The target was biotin--[biotin carboxyl-carrier protein] ligase from Myxococcota.

Target sequence: MVEDLQPERLGELIRGGWGRSLTIKESTASTMDDASSAAADGARDGHVVLADQQTRGRGAHGRQWDSPPRSDLYFSVVARPPVEPASTALVTLASGLGVRDAAASFVHGRAVQVKWPNDIWIEQRKCAGILVESRTLGIRIDSVIIGIGLNVNRMQWPDELEGVATSLRAEAPGQQLLDRAEVLAAVLLHMERWVNRLVEDGAAAVVDALRPSLALLGERIRFEGGEGIFEGIDHDGAALVRTQAGLRALHAARIERVDG

Starting binder sequence: MKKKYKITITIDSADVNFNKFAEEILKLVQKFKPSNEPGVFELRQRFPESKIHFEGIPEENVEEILEKLKKLLKEYGGDLSNVRISAEPEEE

The predicted pose of the binder on its target:
Amino acid sequence: MVEDLQPERLGELIRGGWGRSLTIKESTASTMDDASSAAADGARDGHVVLADQQTRGRGAHGRQWDSPPRSDLYFSVVARPPVEPASTALVTLASGLGVRDAAASFVHGRAVQVKWPNDIWIEQRKCAGILVESRTLGIRIDSVIIGIGLNVNRMQWPDELEGVATSLRAEAPGQQLLDRAEVLAAVLLHMERWVNRLVEDGAAAVVDALRPSLALLGERIRFEGGEGIFEGIDHDGAALVRTQAGLRALHAARIERVDG
Amino acid sequence: MKKKYKITITIDSADVNFNKFAEEILKLVQKFKPSNEPGVFELRQRFPESKIHFEGIPEENVEEILEKLKKLLKEYGGDLSNVRISAEPEEE
């Protein structure tokens, strides 16, 4: 499967600036660590570190991202947007819109949603996770590392992921095998476009576009410290939740549907 | 000779506005007139992880910075019982 992620193939498919500079590895601990090191060494805006496998892939809240070889995409983008440190959550949401838009083009007829703050769902099952690290040098942001795990072709899962994870292939018409290079190129193009929209048009452009594709909107959700109705996203990227005690703004939390 | 410190702030509270807190840290840093030199007064913020790393802090500034960070956390709300702040020497 490394054959399908060759630099020559990717160079034919990439249409924007992101991914024109590539580091491709068969295996690494975490593409985010590799990308962070590359950024510190001066890697340009849009540099991508891509691996066929991760041995210590990162997930949110201290969890790991299961990263077996040959089926899926694990990559990190070095971005240098002229944004403030306060925009890190918005960069995550803009990237999520990018992944969501690309995924939707492969799984026609399925609902593809952003699950705040950093997951992409197809029909309420997770197909991608997004982590963002901003780095400020002195008093200004130097770089943002955007880490993506995207389930592309995987059809079998560890027991703990059955029923909660899915892939683009699993949701595509006929469950046809997907070209990982085409998927990567589409994801990079849409992510770059949405991050550029955030820079050019501000938070409202991203937050407004997010609402039609926002998972759990209007539903009762549970989070650590409470539950309430998920009413939307504030202009700083926070989740707005109507609780018995009033409206709360959640800045980083895991939210779950309340069953029943 | 020039000992540097890393401050790690771990917050398990959804109510803390990490974005605003990061900006207040940068305002604090300006009082020390930082350069843009790598490894000096570097702020890393990971999302959606509730952890902020403040690196490259000269030893003579650590105590003052820790006091100001605790004050900022009280000003921005949140349950301080869910917040851990540590400072440790950098390995090099």
């Amino acid at each position: 499967m490394v054959e399908d992620l060759q630099p020559e193939r990717l160079g034919e498919l990439i249409r924007g600036g992101w991914g024109r500079s590539l580091t491709i590895k068969e295996s690494t601990a975490s593409t985010m660590d590799d990308a962070s090191s590359a950024a510190a060494d001066g890697a340009r805006d849009g540099h991508v570190v891509l691996a066929d496998q991760q041995t210590r892939g990162r997930g949110a809240h201290g969890r790991q991202w299961d990263s077996p070889p040959r089926s899926d995409l694990y990559f990190s983008v070095v971005a240098r947007p002229p944004v403030e440190p306060a925009s890190t959550a918005l960069v995550t949401l803009a990237s999520g819109l990018g992944v969501r838009d690309a995924a939707a083009s492969f799984v026609h007829g399925r609902a593809v949603q952003v699950k705040w703050p950093n997951d992409i769902w197809i029909e309420q099952r997770k197909c991608a996770g997004i982590l963002v690290e901003s780095r400020t040098l002195g008093i200004r942001i130097d770089s943002v590392i955007i880490g993506i795990g995207l389930n592309v072709n995987r059809m079998q899962w560890p027991d703990e992921l059955e029923g909660v994870a899915t892939s683009l292939r699993a949701e595509a018409p006929g469950q046809q095998l997907l070209d990982r290079a085409e998927v990567l190129a589409a994801v990079l193009l849409h992510m770059e476009r949405w991050v550029n929209r955030l820079v050019e048009d501000g938070a409202a452009a991203v937050v407004d576009a997010l609402r039609p594709s926002l998972a759990l909107l209007g539903e009762r959700i549970r989070f650590e410290g409470g539950e309430g109705i998920f009413e939307g996203i504030d202009h700083d990227g926070a989740a707005l939740v109507r609780t018995q005690a009033g409206l709360r703004a959640l800045h980083a939390a895991r939210i779950e549907r309340v069953d029943g | 000779m020039k000992k540097k410190y890393k401050i790690t702030i771990t917050i398990d509270s959804a109510d803390v506005n990490f974005n605003k807190f990061a900006e207040e840290i940068l305002k604090l840093v300006q009082k020390f007139k930082p350069s843009n030199e790598p490894g000096v007064f570097e702020l890393r913020q990971r999302f959606p992880e509730s952890k902020i790393h403040f690196e490259g802090i000269p030893e003579e500034n650590v105590e003052e910075i820790l006091e100001k960070l605790k004050k900022l956390l009280k000003e921005y709300g949140g349950d301080l019982s869910n917040v851990r702040i540590s400072a440790e020497p950098e390995e090099e």

All structures and binding effects described here are computed predictions and would have to be confirmed by experiment.

Step 1 introduced A14Q and F47Y into the starting binder, the first reference, and predicted affinity decreased. In a loop, Q14 traded alanine's packing on target L250 for contacts with target E224 and A253. On the binder's second strand, Y47 kept phenylalanine's place against target A89, T92 and P117 and added a hydrogen bond to the target's H251 backbone. These contacts did not clearly explain the decline.

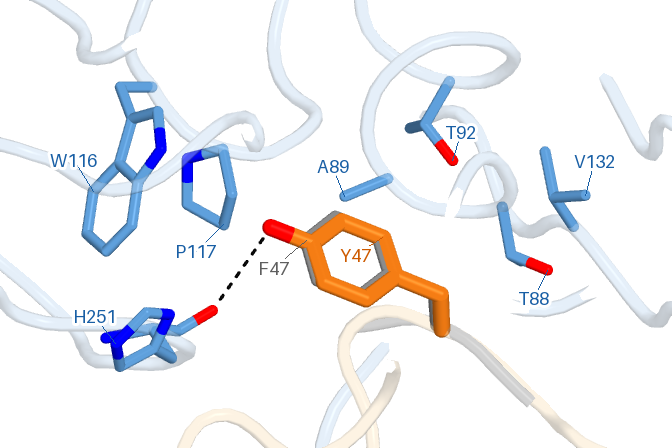
F47Y near target A89, T92, P117 and H251, with the old side chain gray, the new one orange and target residues blue. The close-ups each come from a single predicted structure, whose polar contacts are dashed; the text goes by what most predictions agree on, which may be fewer bonds.

Step 2, V40S with Q45Y, underperformed in silico. Loop residue V40 had only grazed target G138, and serine made no lasting contact. Y45 kept the strand's backbone hydrogen bonding to target S134 and rested against target T88, but a bulky ring may have suited this site less than a flexible amide.

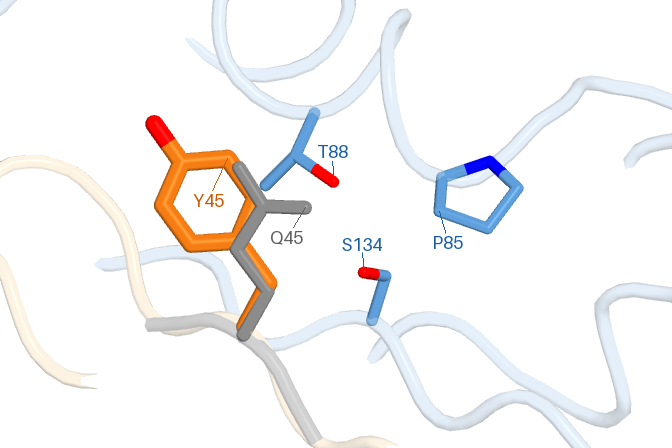
Q45Y with target P85, T88 and S134.

Step 3 combined D15N, R44A and F47Y and was predicted to diminish binding sharply. The replacements removed the charges behind the salt bridges from binder D15 to target R248 and from binder R44 to target E133. No reliable pose emerged, so the new contacts could not be assessed.

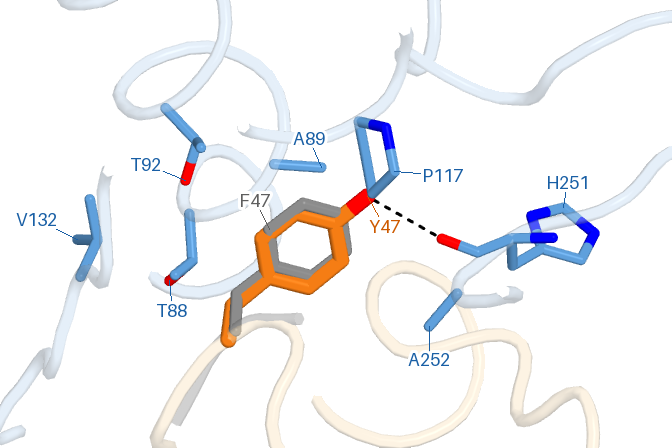
F47Y with target A89, T92, P117 and H251.

With L43H and R44Y in step 4, the modelled interaction got much weaker. H43 retained the strand's backbone pairing with target T136 and added a side-chain hydrogen bond to it. Y44 still lay against target R135 but lost arginine's salt bridge to target E133. Losing the positive charge or placing a polar ring at 43 could have been responsible.

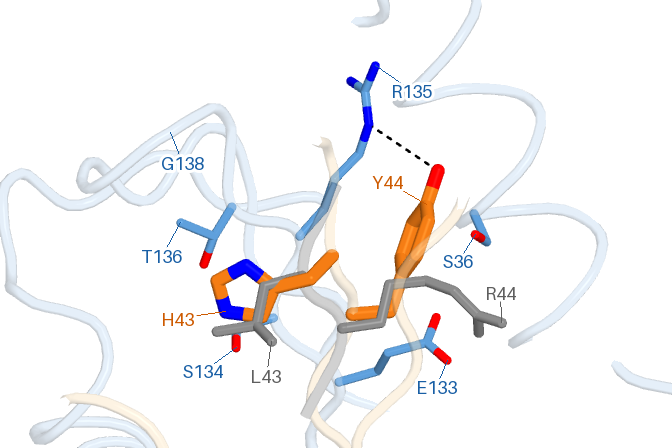
L43H and R44Y with target E133, S134, R135 and T136.

Step 5, E37Q with E42A, was computed to be unfavorable. Binder loop position 37 had no stable target contact before or after. On the strand, E42 had formed a salt bridge with target R135 and packed against target L137, whereas the short, neutral alanine only brushed them, making it the likelier cause.

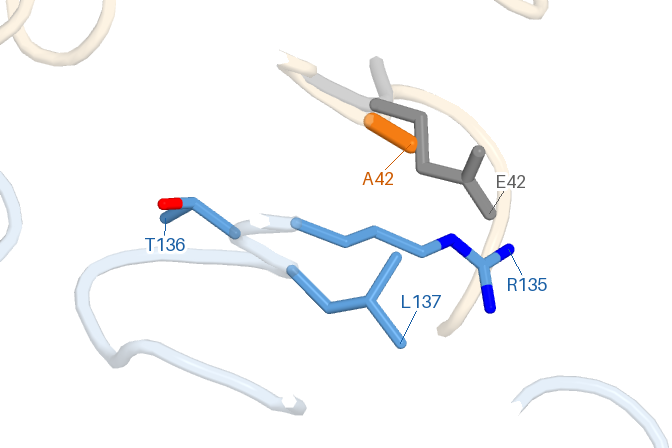
E42A with target R135, T136 and L137.

Predicted affinity decreased in step 6, with R46G and F47Y. Glycine gave up arginine's packing and salt bridge with target E133, and the binder shifted. Y47 lost the backbone pairing with target V132 and left the A89, T92 and P117 pocket for target H61. Glycine's flexibility may have loosened the strand.

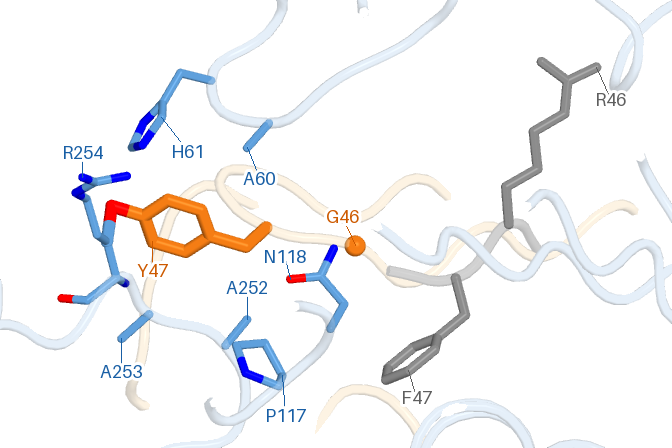
R46G and F47Y near target A60, H61, P117 and N118, with the old binder laid onto the new pose.

The replacements E42S, L43T and F47M in step 7 underperformed in silico. S42 lost the salt bridge to target R135, although T43 added hydrogen bonds to target T136. M47 touched target T88 and A89 but no longer packed against T92 or P117, suggesting that a flexible chain filled the pocket less well than a ring.

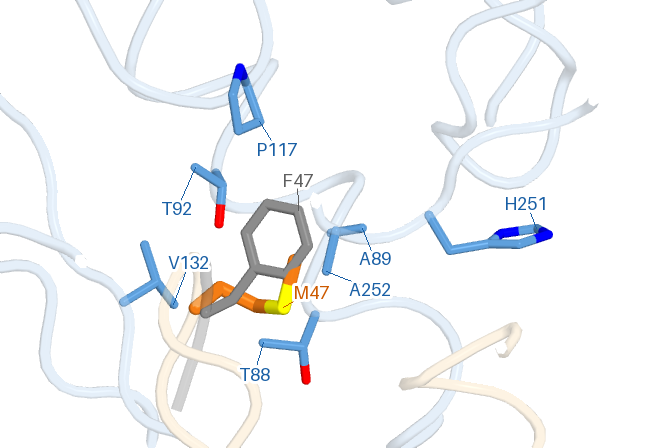
F47M with target T88, A89, T92 and P117.

Step 8 made three loop replacements, V16L, N17H and E49L, and the modelled interaction got weaker. Binder positions 16 and 49 stayed marginal to the interface, while H17 added a hydrogen bond to asparagine's packing on target H251. Nearby, binder A14 lost contact with target L250, a possible but unproven cause.

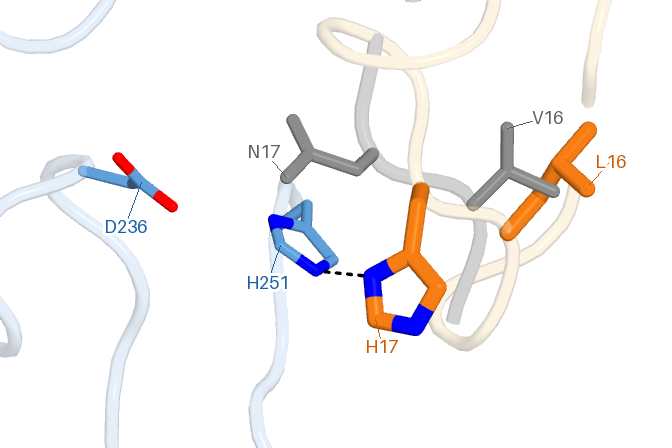
V16L and N17H with target D236 and H251.

N36Q and L43Y, in step 9, were computed to be strongly unfavorable. Binder N36 had only skimmed the target's L137 to I139 stretch, while L43 had paired with the target's T136 backbone. A large ring at 43 might have disturbed that pairing, but the pose was too uncertain to tell.

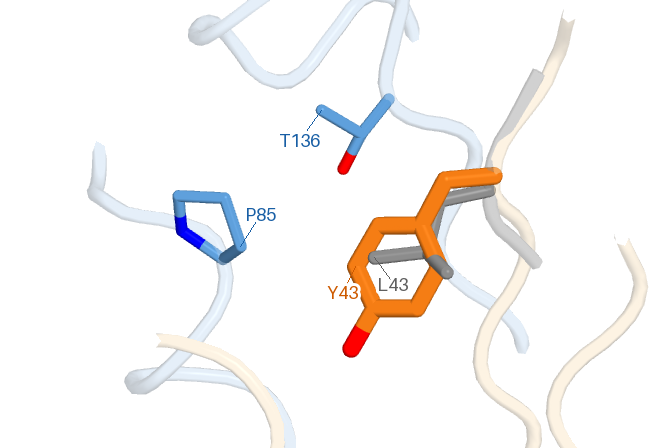
L43Y with target P85 and T136.

Step 10, P34D with N36L, was predicted to diminish binding. P34 had rested on target G138, and neither new loop residue held a target contact. The binder's first helix also lost packing from L26 to target T136 and from Q30 to target I139. Proline's rigidity may have helped position this region.

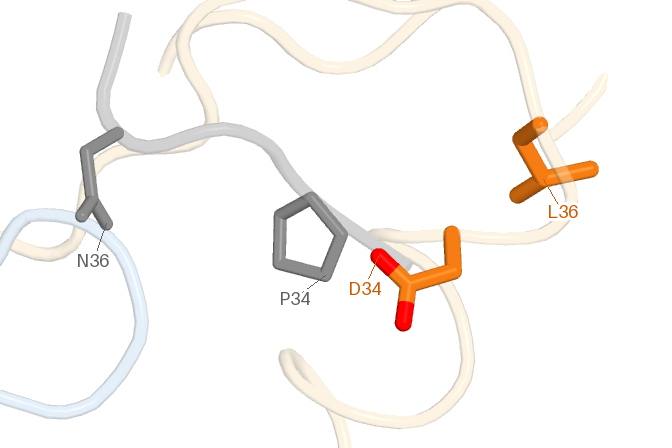
P34D and N36L, with the old binder laid onto the new pose and no target residue close enough to be drawn.

Step 11 brought together F41Y, F47Y and E91P, and predicted affinity increased, making this design the reference. Loop residue Y41 only grazed target T136 and G138, as phenylalanine had, and position 91 remained off the interface. Y47 preserved the pocket packing and the backbone pairing with target V132, while binder R44 gained a hydrogen bond to target S36. So little changed that the contacts did not explain the gain. F47Y had also appeared in losing combinations, so it could not be credited alone.

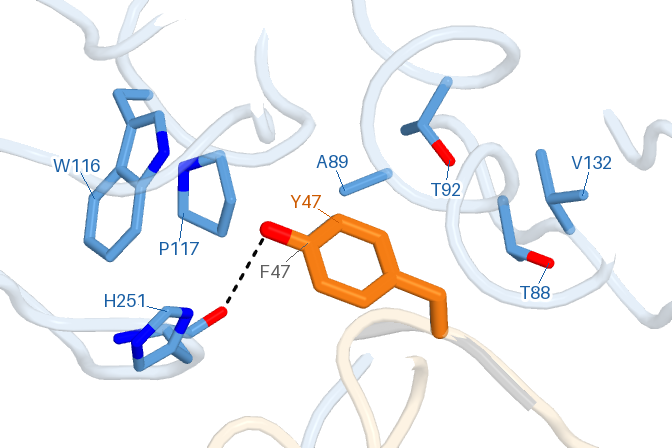
F47Y with target A89, T92, P117 and V132.

In step 12, L26K, R44L and Q45A underperformed the new reference by a wide margin in silico. On the helix, K26 formed a salt bridge with target E84 but lost leucine's packing on target P85. L44 gave up arginine's polar contacts with target S36 and E133. A45 kept the backbone pairing with target S134 but lost glutamine's packing and hydrogen bond with target P85. The new salt bridge apparently could not offset these losses.

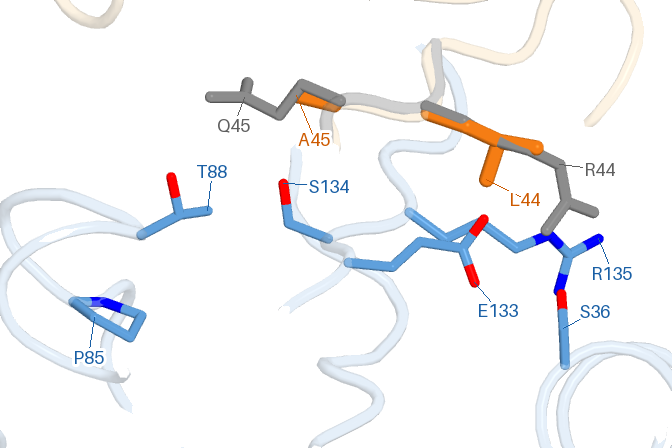
R44L and Q45A with target S36, P85, E133 and R135.

With Q30D and E42F in step 13, the modelled interaction got weaker. The shorter D30 on the helix no longer reached target I139. F42 packed against target R135 and L137 but could not form glutamate's salt bridge, and binder R44 lost contact with target S36 and R135. As with alanine and serine, the result was consistent with a preference for an acid at 42.

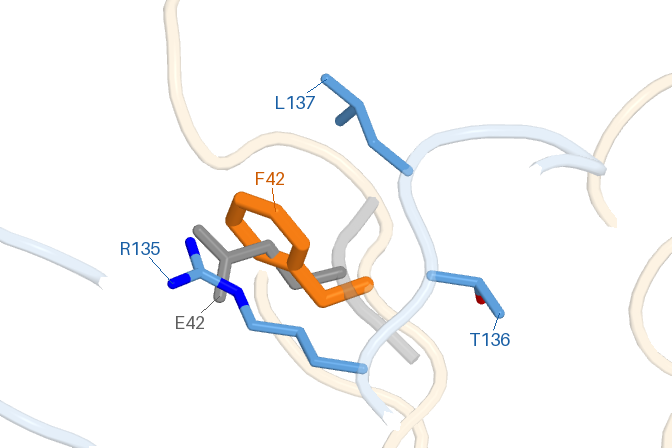
E42F with target R135, T136 and L137.

Step 14, R44K with R46Y, was predicted to boost binding and became the reference. K44 still lay against target R135 and Y46 against target E133, while binder Q45 gained a side-chain hydrogen bond to target S134. Both salt bridges to target E133 and the hydrogen bond to target S36 disappeared, so they were evidently dispensable here. Tyrosine may have helped by removing a positive charge near target R58 while favoring a strand conformation, though neither replacement was tested alone.

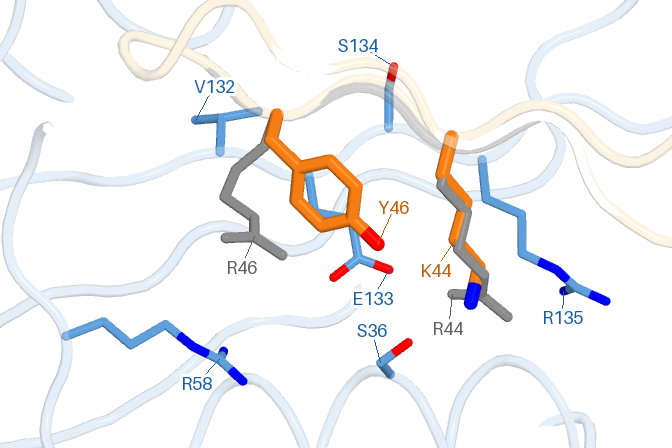
R44K and R46Y with target S36, R58, E133 and R135.

The step 14 design was the best overall, carrying F41Y, R44K, R46Y, F47Y and E91P. It had a confidently modelled interface and far outperformed the start in silico.

Final binder sequence: MKKKYKITITIDSADVNFNKFAEEILKLVQKFKPSNEPGVYELKQYYPESKIHFEGIPEENVEEILEKLKKLLKEYGGDLSNVRISAEPEPE

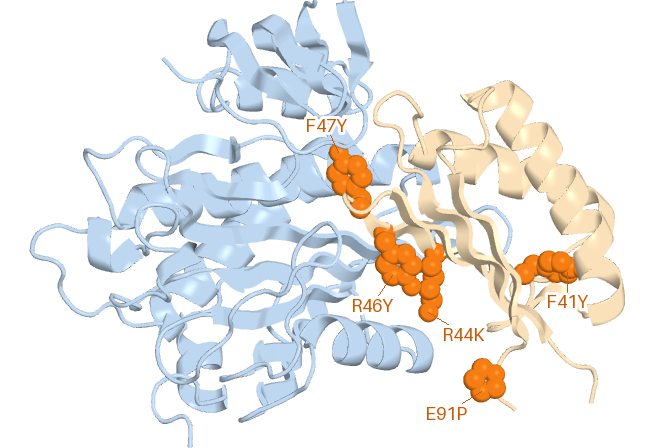
The whole final complex, with the target pale blue, the binder pale orange and side chains that differ from the start shown as orange spheres.

The predictions favored a binder strand whose backbone at 43, 45 and 47 paired with target T136, S134 and V132. Along it, they favored an acid at 42 for target R135, leucine at 43, a long basic residue at 44, glutamine at 45 for target P85, T88 and S134, and tyrosine at 46 against target E133. Position 47 suited an aromatic ring against target A89, T92 and P117, and in the final model its tyrosine also hydrogen-bonded to the target's H251 backbone. Around the strand, the best design retained small A14 on target L250, acidic D15 opposite target R248, and the helix residues L26 and Q30 on target T136 and I139.

Because replacements always came in groups, the preferences at single positions remained inferences. The predictions argued against neutral residues at 42 or 44, rings at 43, alanine or tyrosine at 45, glycine at 46, methionine at 47 and aspartate in place of P34. They gave no reason to pursue an extra hydrogen bond or salt bridge at the expense of existing packing and strand pairing.